# Reshaping a nanobody against an Ap4A hydrolase

The surface covered by this nanobody ran from the target's N-terminal loop, across a strand and its neighboring loops, to the face of a helix, mixing hydrophobic side chains with charged ones. The target was a diadenosine tetraphosphate (Ap4A) hydrolase of the HIT family from Actinomycetes, possibly a single domain of the protein. All structures and binding outcomes here were computed, and none was measured in an assay.

Target sequence: MRYPKAVTSRPTPHSGCLFCRPDDPESNEVLVEGDLVYVRRDNYPAAKGHVEVVPLRHVESYFDLTPEEAAETHELVKKARRMLDEEFHPDGYTIGINEGRAAGRTVDHVHIHLIPRYTGDVADPRGGVRHVLPGTDPDRWGA

Starting nanobody: QVQLQESGGGLVQAGGSLRLSCAASGNSISYFRMGWYRQAPGKEREFVAAIGIFGRTDYADSVKGRFTISRDNAKNTVYLQMNSLKPEDTAVYYCASLFGSYWGQGTQVTVSS

In silico complex, binder last:
């Protein structure tokens, strides 16, 4: 059943943006429903339990979040992590934002990736987020 | 996945009170903005009240001042206290997550004149 529009103060959806329509079950599986921010499962997860933390307002840049949105974003990242700990028992997390097309953003609505990590999911996890670009060599750090 | 079960409906005279309960199982409601909706015969389902995970409440204009939504996360339960009931409050009342992912089966409230 669809969420009635007239009953809450919700931002106007931007045309064609799936993140603006958390109530559409065809596009979104919502796990946490905050006042300004929500948590959804990624449709194409990088790892078991991959979720995104997403503001309800259509805002394109992380740096344009209001202070209230930013504070709630942090609270929902923490809440999502606790939920994922209980469900999947990961060994760690990779947390990141693709700000701008040069960083790989494909949907122009802020979404914070929370990606559970499991011991052995890659042969050598050292370097972490540096691997978004080629050439990371952690062995050079110890030599 | 969350399963929701409403209770506390019934027949009450105008001016009376009822308290509806919505018991959840399968997952914690602490993750969801929860709400009550109602549907009268021949009418579309309409919003009544909502409570967020941080305690913010919202009400339809027709029930403000008469209805109070609350939640008890330790009991995994949402409540709707309905005071000063009117015949126009007669409906099936549904508990749901705000985005509509989970719905209860409904409980009948009938307010006699």

Residues are numbered sequentially along each chain, without an antibody numbering scheme. Every replacement was in the binder, and each mutant was built on and compared with the best design so far, initially the starting nanobody.

## CDR3 and the strand around the target's Glu33

From what the model said, Ile53→Tyr, Ser97→Lys and Phe99→Lys together likely diminished binding greatly. The binder's Phe99 had rested against the target's Pro22, Asp23, Val30, Glu33, Tyr38 and Leu56, while Ile53 had met the target's Gly34 and Lys79. The mutant had no reliable pose. A flexible, charged lysine may have been a poor substitute for the ring, though the other replacements could also have contributed.

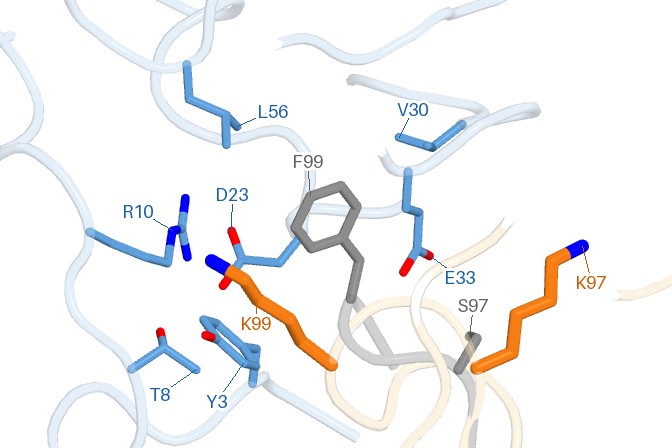
Phe99→Lys and Ser97→Lys laid onto the earlier pose near the target's Asp23, Val30 and Glu33, with old side chains gray, new ones orange and target residues blue. Throughout, dashed lines are the polar contacts of just the one model drawn; the text counts only contacts that most of the models share.

Predicted affinity after Phe99→Tyr alone was sharply reduced. Tyrosine adds only a hydroxyl, yet the model could no longer place the binder with confidence. This suggested that the site around the ring lacked either room or a hydrogen-bonding partner for that group.

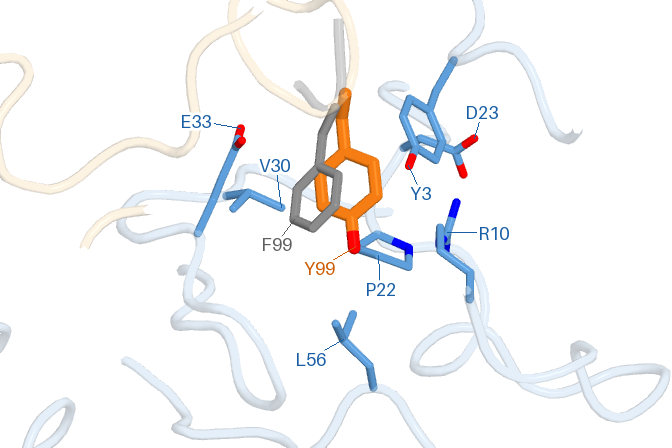
Phe99→Tyr laid onto the earlier pose among the target's Pro22, Asp23, Val30 and Leu56.

For the mutant with Tyr31→Ile, Arg33→Ala and Gly100→Arg, binding was expected to be weaker. In CDR1, Tyr31 had lain against the target's Val32, Lys79 and Met83, and its backbone had hydrogen-bonded to that of the target's Glu33. The binder's Arg33 and Gly100 had only grazed the surface. With the new pose uncertain, the cause remained open.

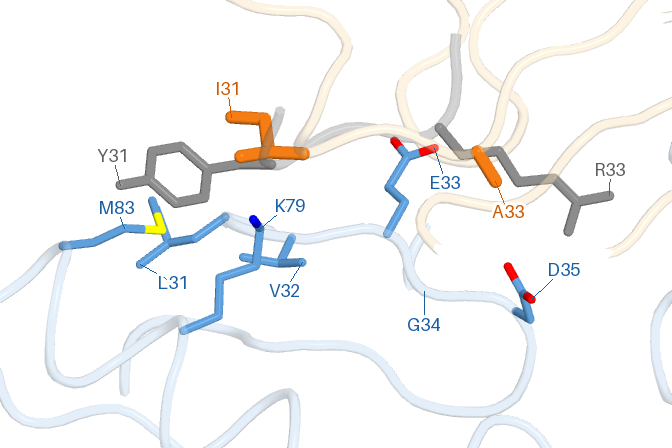
Tyr31→Ile and Arg33→Ala beside the target's Val32, Glu33, Asp35 and Met83.

For Ser30→Lys, Phe32→Met and Leu98→Pro, the computed verdict was strongly unfavorable, and no dependable pose emerged. The binder's Phe32 had contacted the target's Leu31 and Glu33. Leu98 had touched the target's Tyr3 and made a backbone hydrogen bond to Glu33. Proline lacks an amide hydrogen and restricts the backbone, so it may have disturbed that bond.

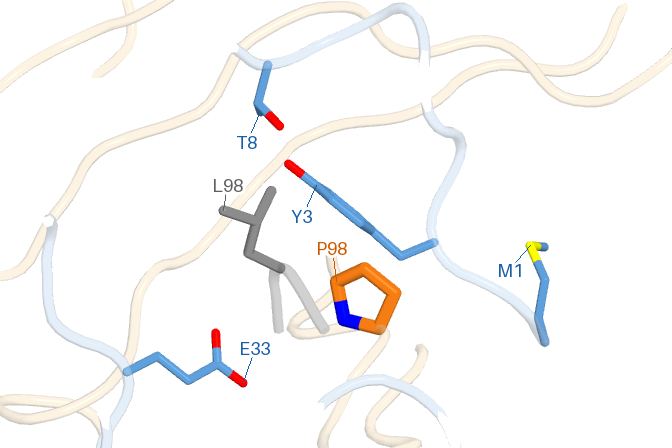
Leu98→Pro laid onto the earlier pose near the target's Tyr3, Thr8 and Glu33.

Applied together, Phe54→Gln, Arg56→Lys and Leu98→Gly were predicted to benefit binding. Gly98 gave up leucine's contact with the target's Tyr3 but kept the backbone bond to Glu33. In CDR2, Gln54 lost phenylalanine's hold on the target's Glu72, Glu75 and Leu76, and Lys56, like arginine, only brushed the target's Asp35.

Elsewhere, the binder's Arg33 gained a salt bridge to Asp35 and Phe32 reached the target's Val30 and Val32, while Ile53 and Phe99 shed some packing. The binder may have settled differently along the strand, but no single replacement could be credited. All three were carried forward.

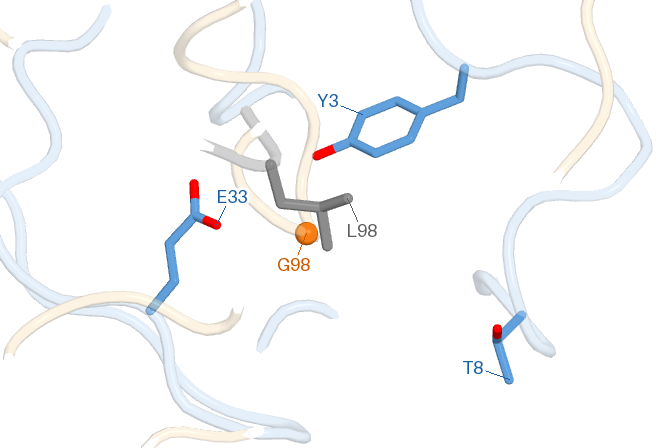
Leu98→Gly near the target's Tyr3, Thr8 and Glu33.

## CDR1 and CDR3 along the strand and its loops

With Phe32→Met and Arg33→Glu, the modelled grip was far looser than before, and the pose became uncertain. The binder's Phe32 had covered the target's Val30 through Glu33, and Arg33 had paired with the target's Asp35. Glutamate put a negative charge where that salt bridge had been, making repulsion a plausible contributor alongside the loss of the ring.

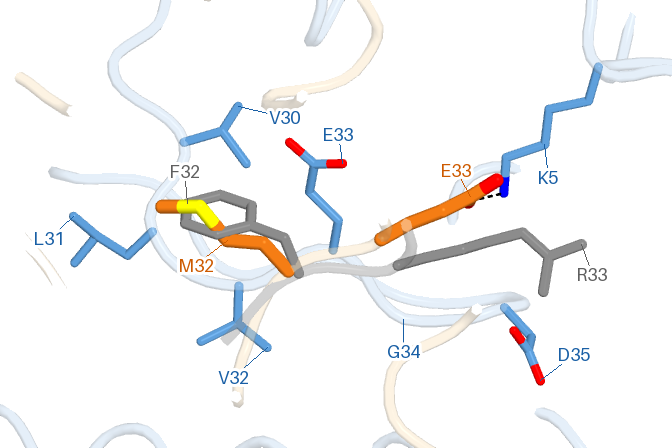
Arg33→Glu and Phe32→Met along the target's Val30, Val32, Glu33 and Asp35.

According to the model, Gly98→Asn, Phe99→Tyr and Ser101→Thr likely weakened binding severely. All three positions had hydrogen-bonded to the target's Glu33, and Ser101 had also bonded to the backbone of the target's Pro22. No trustworthy pose remained. Since tyrosine at 99 had already been damaging alone, little could be inferred about the other two.

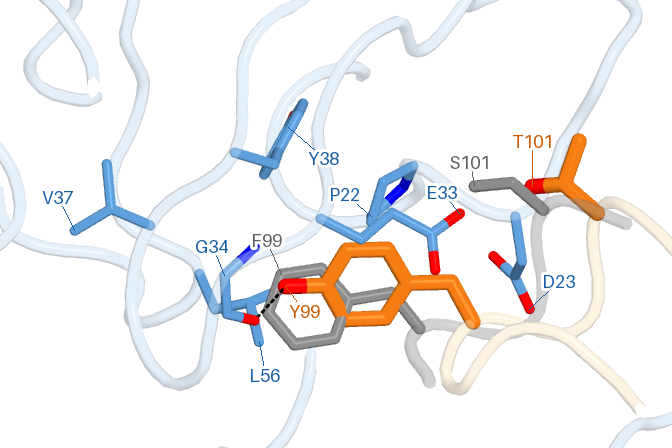
Phe99→Tyr and Ser101→Thr near the target's Pro22, Glu33 and Tyr38.

Computed affinity after Tyr31→Val, Ile53→Leu and Gly100→Ser fell steeply. Valine could hardly span the target's Val32, Lys79 and Met83 as tyrosine had, and leucine changed the shape of a side chain resting on Lys79. Gly100 had made only glancing contact. Without a credible pose, these effects could not be separated.

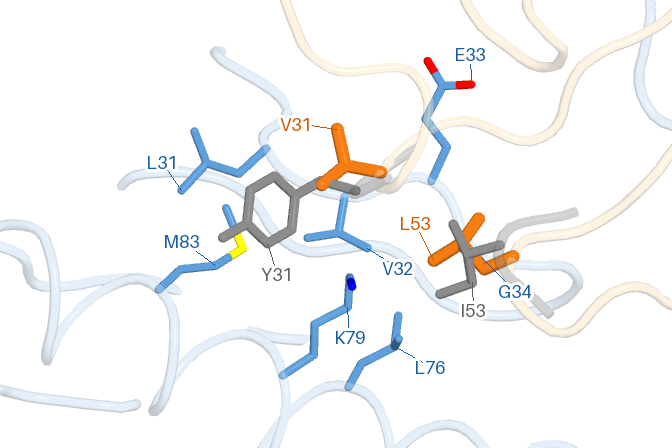
Tyr31→Val and Ile53→Leu near the target's Val32, Leu76, Lys79 and Met83.

For the Ser101→Arg mutant, binding was expected to be stronger than that of the best design so far. Arginine kept the hydrogen bond to the backbone of the target's Pro22, added one to the backbone of Asn28 and lay against Pro25, giving up serine's contacts with Val30 and Glu33. The binder's Phe99 regained the target's Asp23 and Val30, while Phe32 lost packing. Arginine's reach and hydrogen-bond donors probably suited this loop's backbone carbonyls, and it was kept.

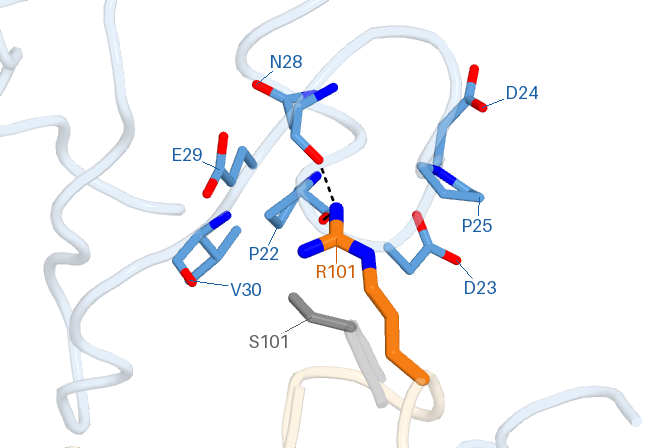
Ser101→Arg beside the target's Pro22, Pro25 and Asn28.

## CDR2 and its neighbors

The predicted verdict on Ser30→Tyr, Tyr31→Leu and Ile53→Gln was heavily unfavorable. Leu31 kept the backbone bond to the target's Glu33 and the packing on Lys79 and Met83, but lost Val32. Gln53 hydrogen-bonded to Lys79 instead of packing against it, and Tyr30 scarcely touched that lysine. These modest shifts did not explain so large a drop.

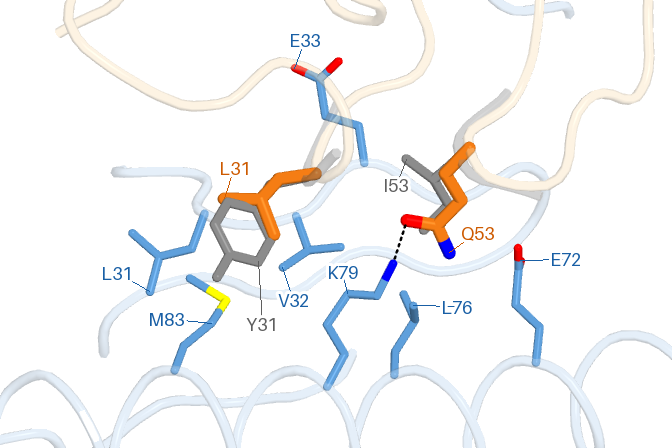
Tyr31→Leu and Ile53→Gln near the target's Val32, Glu33, Lys79 and Met83.

In this binder, Gly52→Lys and Gly100→Ser were predicted to be highly detrimental. Lys52 pressed against the target's Asp35, but the binder's Arg33 lost its salt bridge to that residue and Ile53 lost the target's Lys79. Ser100 only skimmed the target's Lys5 and Val7. The lysine may have crowded out an existing charge pair, although either glycine could have been needed for loop shape.

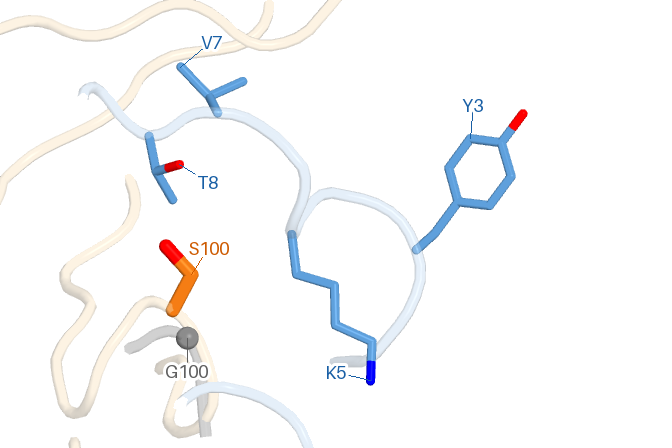
Gly100→Ser near the target's Tyr3, Lys5 and Val7.

The Asp58→Glu mutant's computed grip was about as tight as before. Aspartate had made no steady contact, whereas the longer glutamate hydrogen-bonded to the target's Thr8. Such a bond may do little more than replace one with water, and the replacement was not kept.

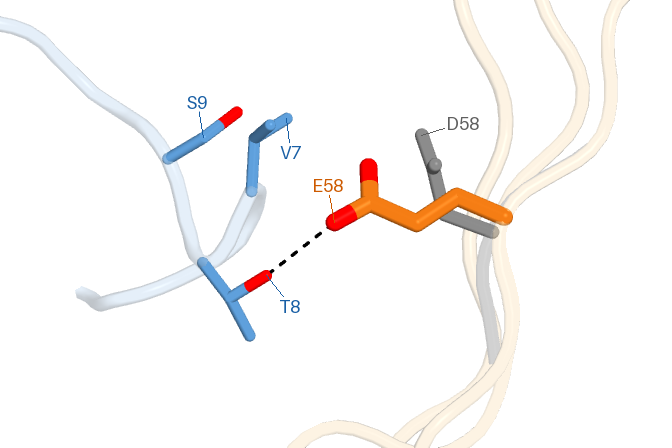
Asp58→Glu beside the target's Val7, Thr8 and Ser9.

## CDR3 against the target's proline-containing loop

The model indicated that Asp58→Glu, Phe99→Asn and Arg101→Lys likely cost a great deal of binding, and it found no convincing pose. Glu58 had been neutral alone, which pointed toward CDR3. Asparagine lacked the broad nonpolar face that had met the target's Pro22, Val30 and Leu56, and lysine may not have reproduced arginine's bonds to the target's backbone.

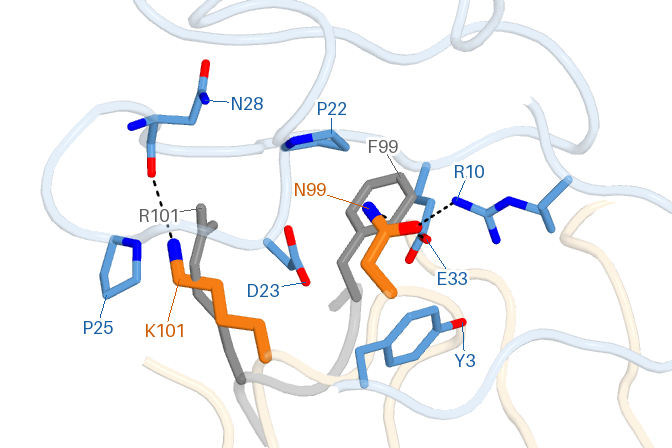
Phe99→Asn and Arg101→Lys near the target's Pro22, Asp23, Pro25 and Asn28.

Modelled affinity after Arg33→Ser, Ser97→Asn and Phe99→Asp was greatly reduced, with no well-defined pose. Serine at 33 could not preserve the salt bridge to the target's Asp35, and aspartate brought negative charge to a site bordered by the target's Asp23 and Glu33. Either might have been costly, while Ser97 had hardly touched the target.

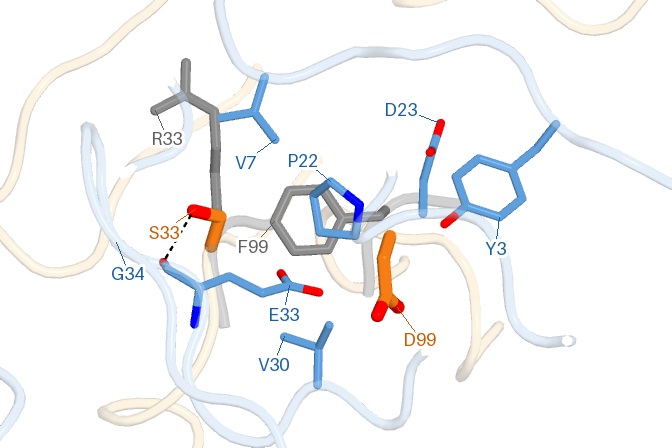
Phe99→Asp and Arg33→Ser near the target's Asp23, Val30 and Glu33.

## The helix face and the flanks of the strand

With Tyr31→Ser and Gln54→Phe, binding was expected to be stronger. Ser31 retained the contact with the target's Val32 and the backbone bond to Glu33, while letting go of Lys79 and Met83. Gln54 had just grazed the target's Glu72, whereas the restored phenylalanine lay across Glu72, Glu75 and Leu76.

The ring plausibly suited the leucine and the nonpolar stems of the glutamates, though the two replacements were not tested separately. Both were carried forward. Evidently the large side chain at 31 was dispensable here, so lost bulk alone was a doubtful explanation for the earlier results at that position.

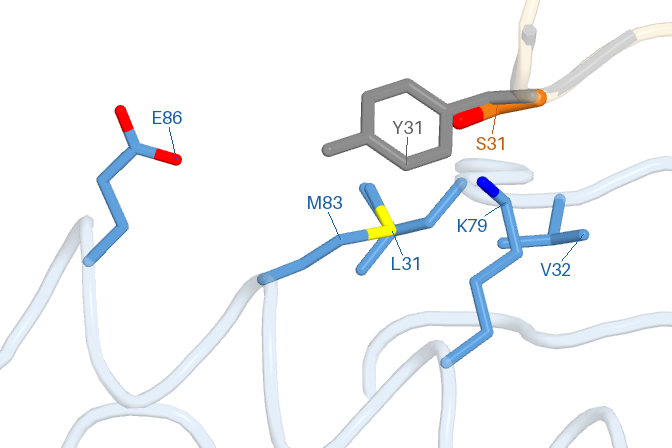
Tyr31→Ser near the target's Val32, Lys79 and Met83.

For Gly100→Phe, the computed verdict was neutral. Glycine's backbone had hydrogen-bonded to the target's Tyr3, and phenylalanine packed against that residue instead. The exchange apparently came out about even, and glycine stayed.

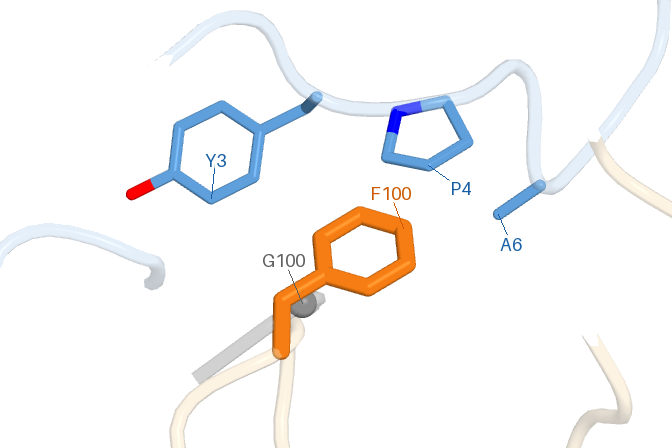
Gly100→Phe beside the target's Tyr3, Pro4 and Ala6.

Phe32→Asn and Phe99→Asp were predicted to harm binding badly, leaving the binder's placement unresolved. By then Phe32 touched the strand only lightly, whereas Phe99 had added the target's Arg10 to its neighbors. Exchanging that well-surrounded ring for a small acid was the likelier cause.

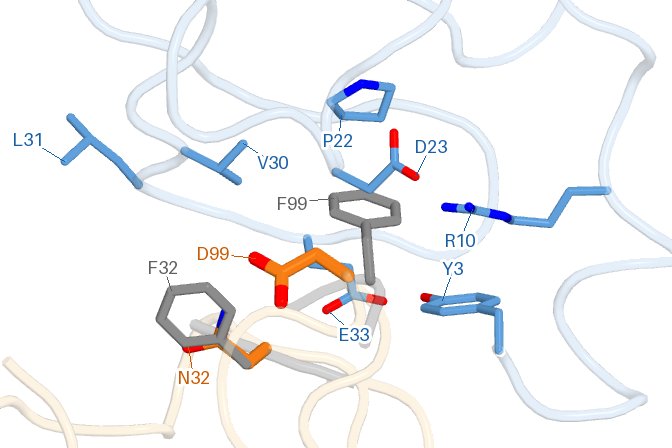
Phe99→Asp and Phe32→Asn laid onto the earlier pose near the target's Arg10, Asp23, Leu31 and Glu33.

The Ile53→Val mutant's predicted grip was looser than before. Valine, shorter by one carbon, still met the target's Lys79 but no longer reached Gly34. Isoleucine seemed to fill the space between them better, and it was retained.

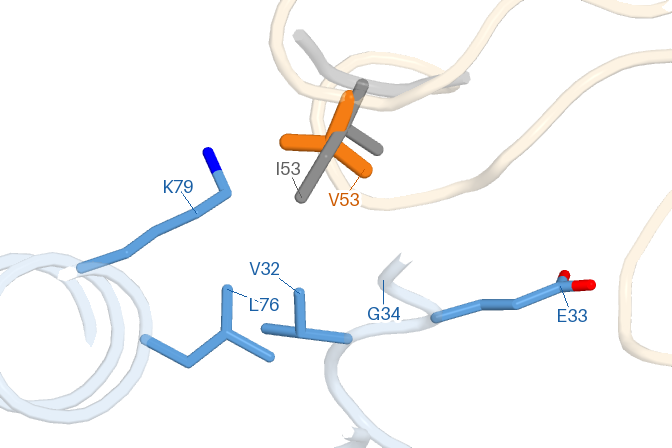
Ile53→Val near the target's Gly34, Leu76 and Lys79.

## What this target wants from a binder

The best design overall carried Tyr31→Ser, Arg56→Lys, Leu98→Gly and Ser101→Arg, with position 54 back at phenylalanine. It had a confidently modelled interface and was predicted to bind far better than the starting nanobody.

Final nanobody: QVQLQESGGGLVQAGGSLRLSCAASGNSISSFRMGWYRQAPGKEREFVAAIGIFGKTDYADSVKGRFTISRDNAKNTVYLQMNSLKPEDTAVYYCASGFGRYWGQGTQVTVSS

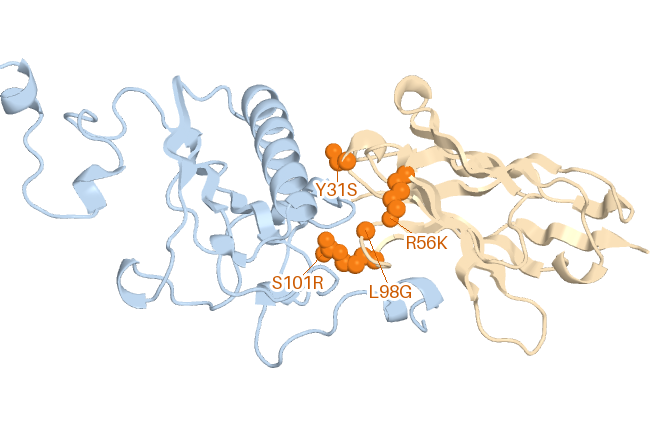
The whole final complex, with the target pale blue, the binder pale orange and side chains that differ from the start shown as orange spheres.

The predictions favored an interface organized around the target's Glu33, hydrogen-bonded by the backbones of binder positions 31, 33, 98 and 99. Small residues served at 31 and 98, although each arrived with other replacements. Position 99 called for phenylalanine: every mutant that changed it fared far worse, even with tyrosine alone.

Around that center, the predictions favored arginine at 101 for the backbone of the target's Pro22–Asn28 loop, and arginine at 33 to pair with the target's Asp35. Isoleucine at 53 and phenylalanine at 54 supplied nonpolar packing against the helix. The binder's framework residues Tyr37, Arg45, Phe47 and Trp103 covered the target's N-terminal stretch, but were never varied.

The clearest things to avoid were polar or charged groups at 99 and shortening Ile53. Proline at 98, an acid at 33 and a long side chain at 52 were also suspect, though seen only in combinations. New contacts at 58 and 100 brought no predicted gain, so an added contact was not by itself a reason to keep a replacement.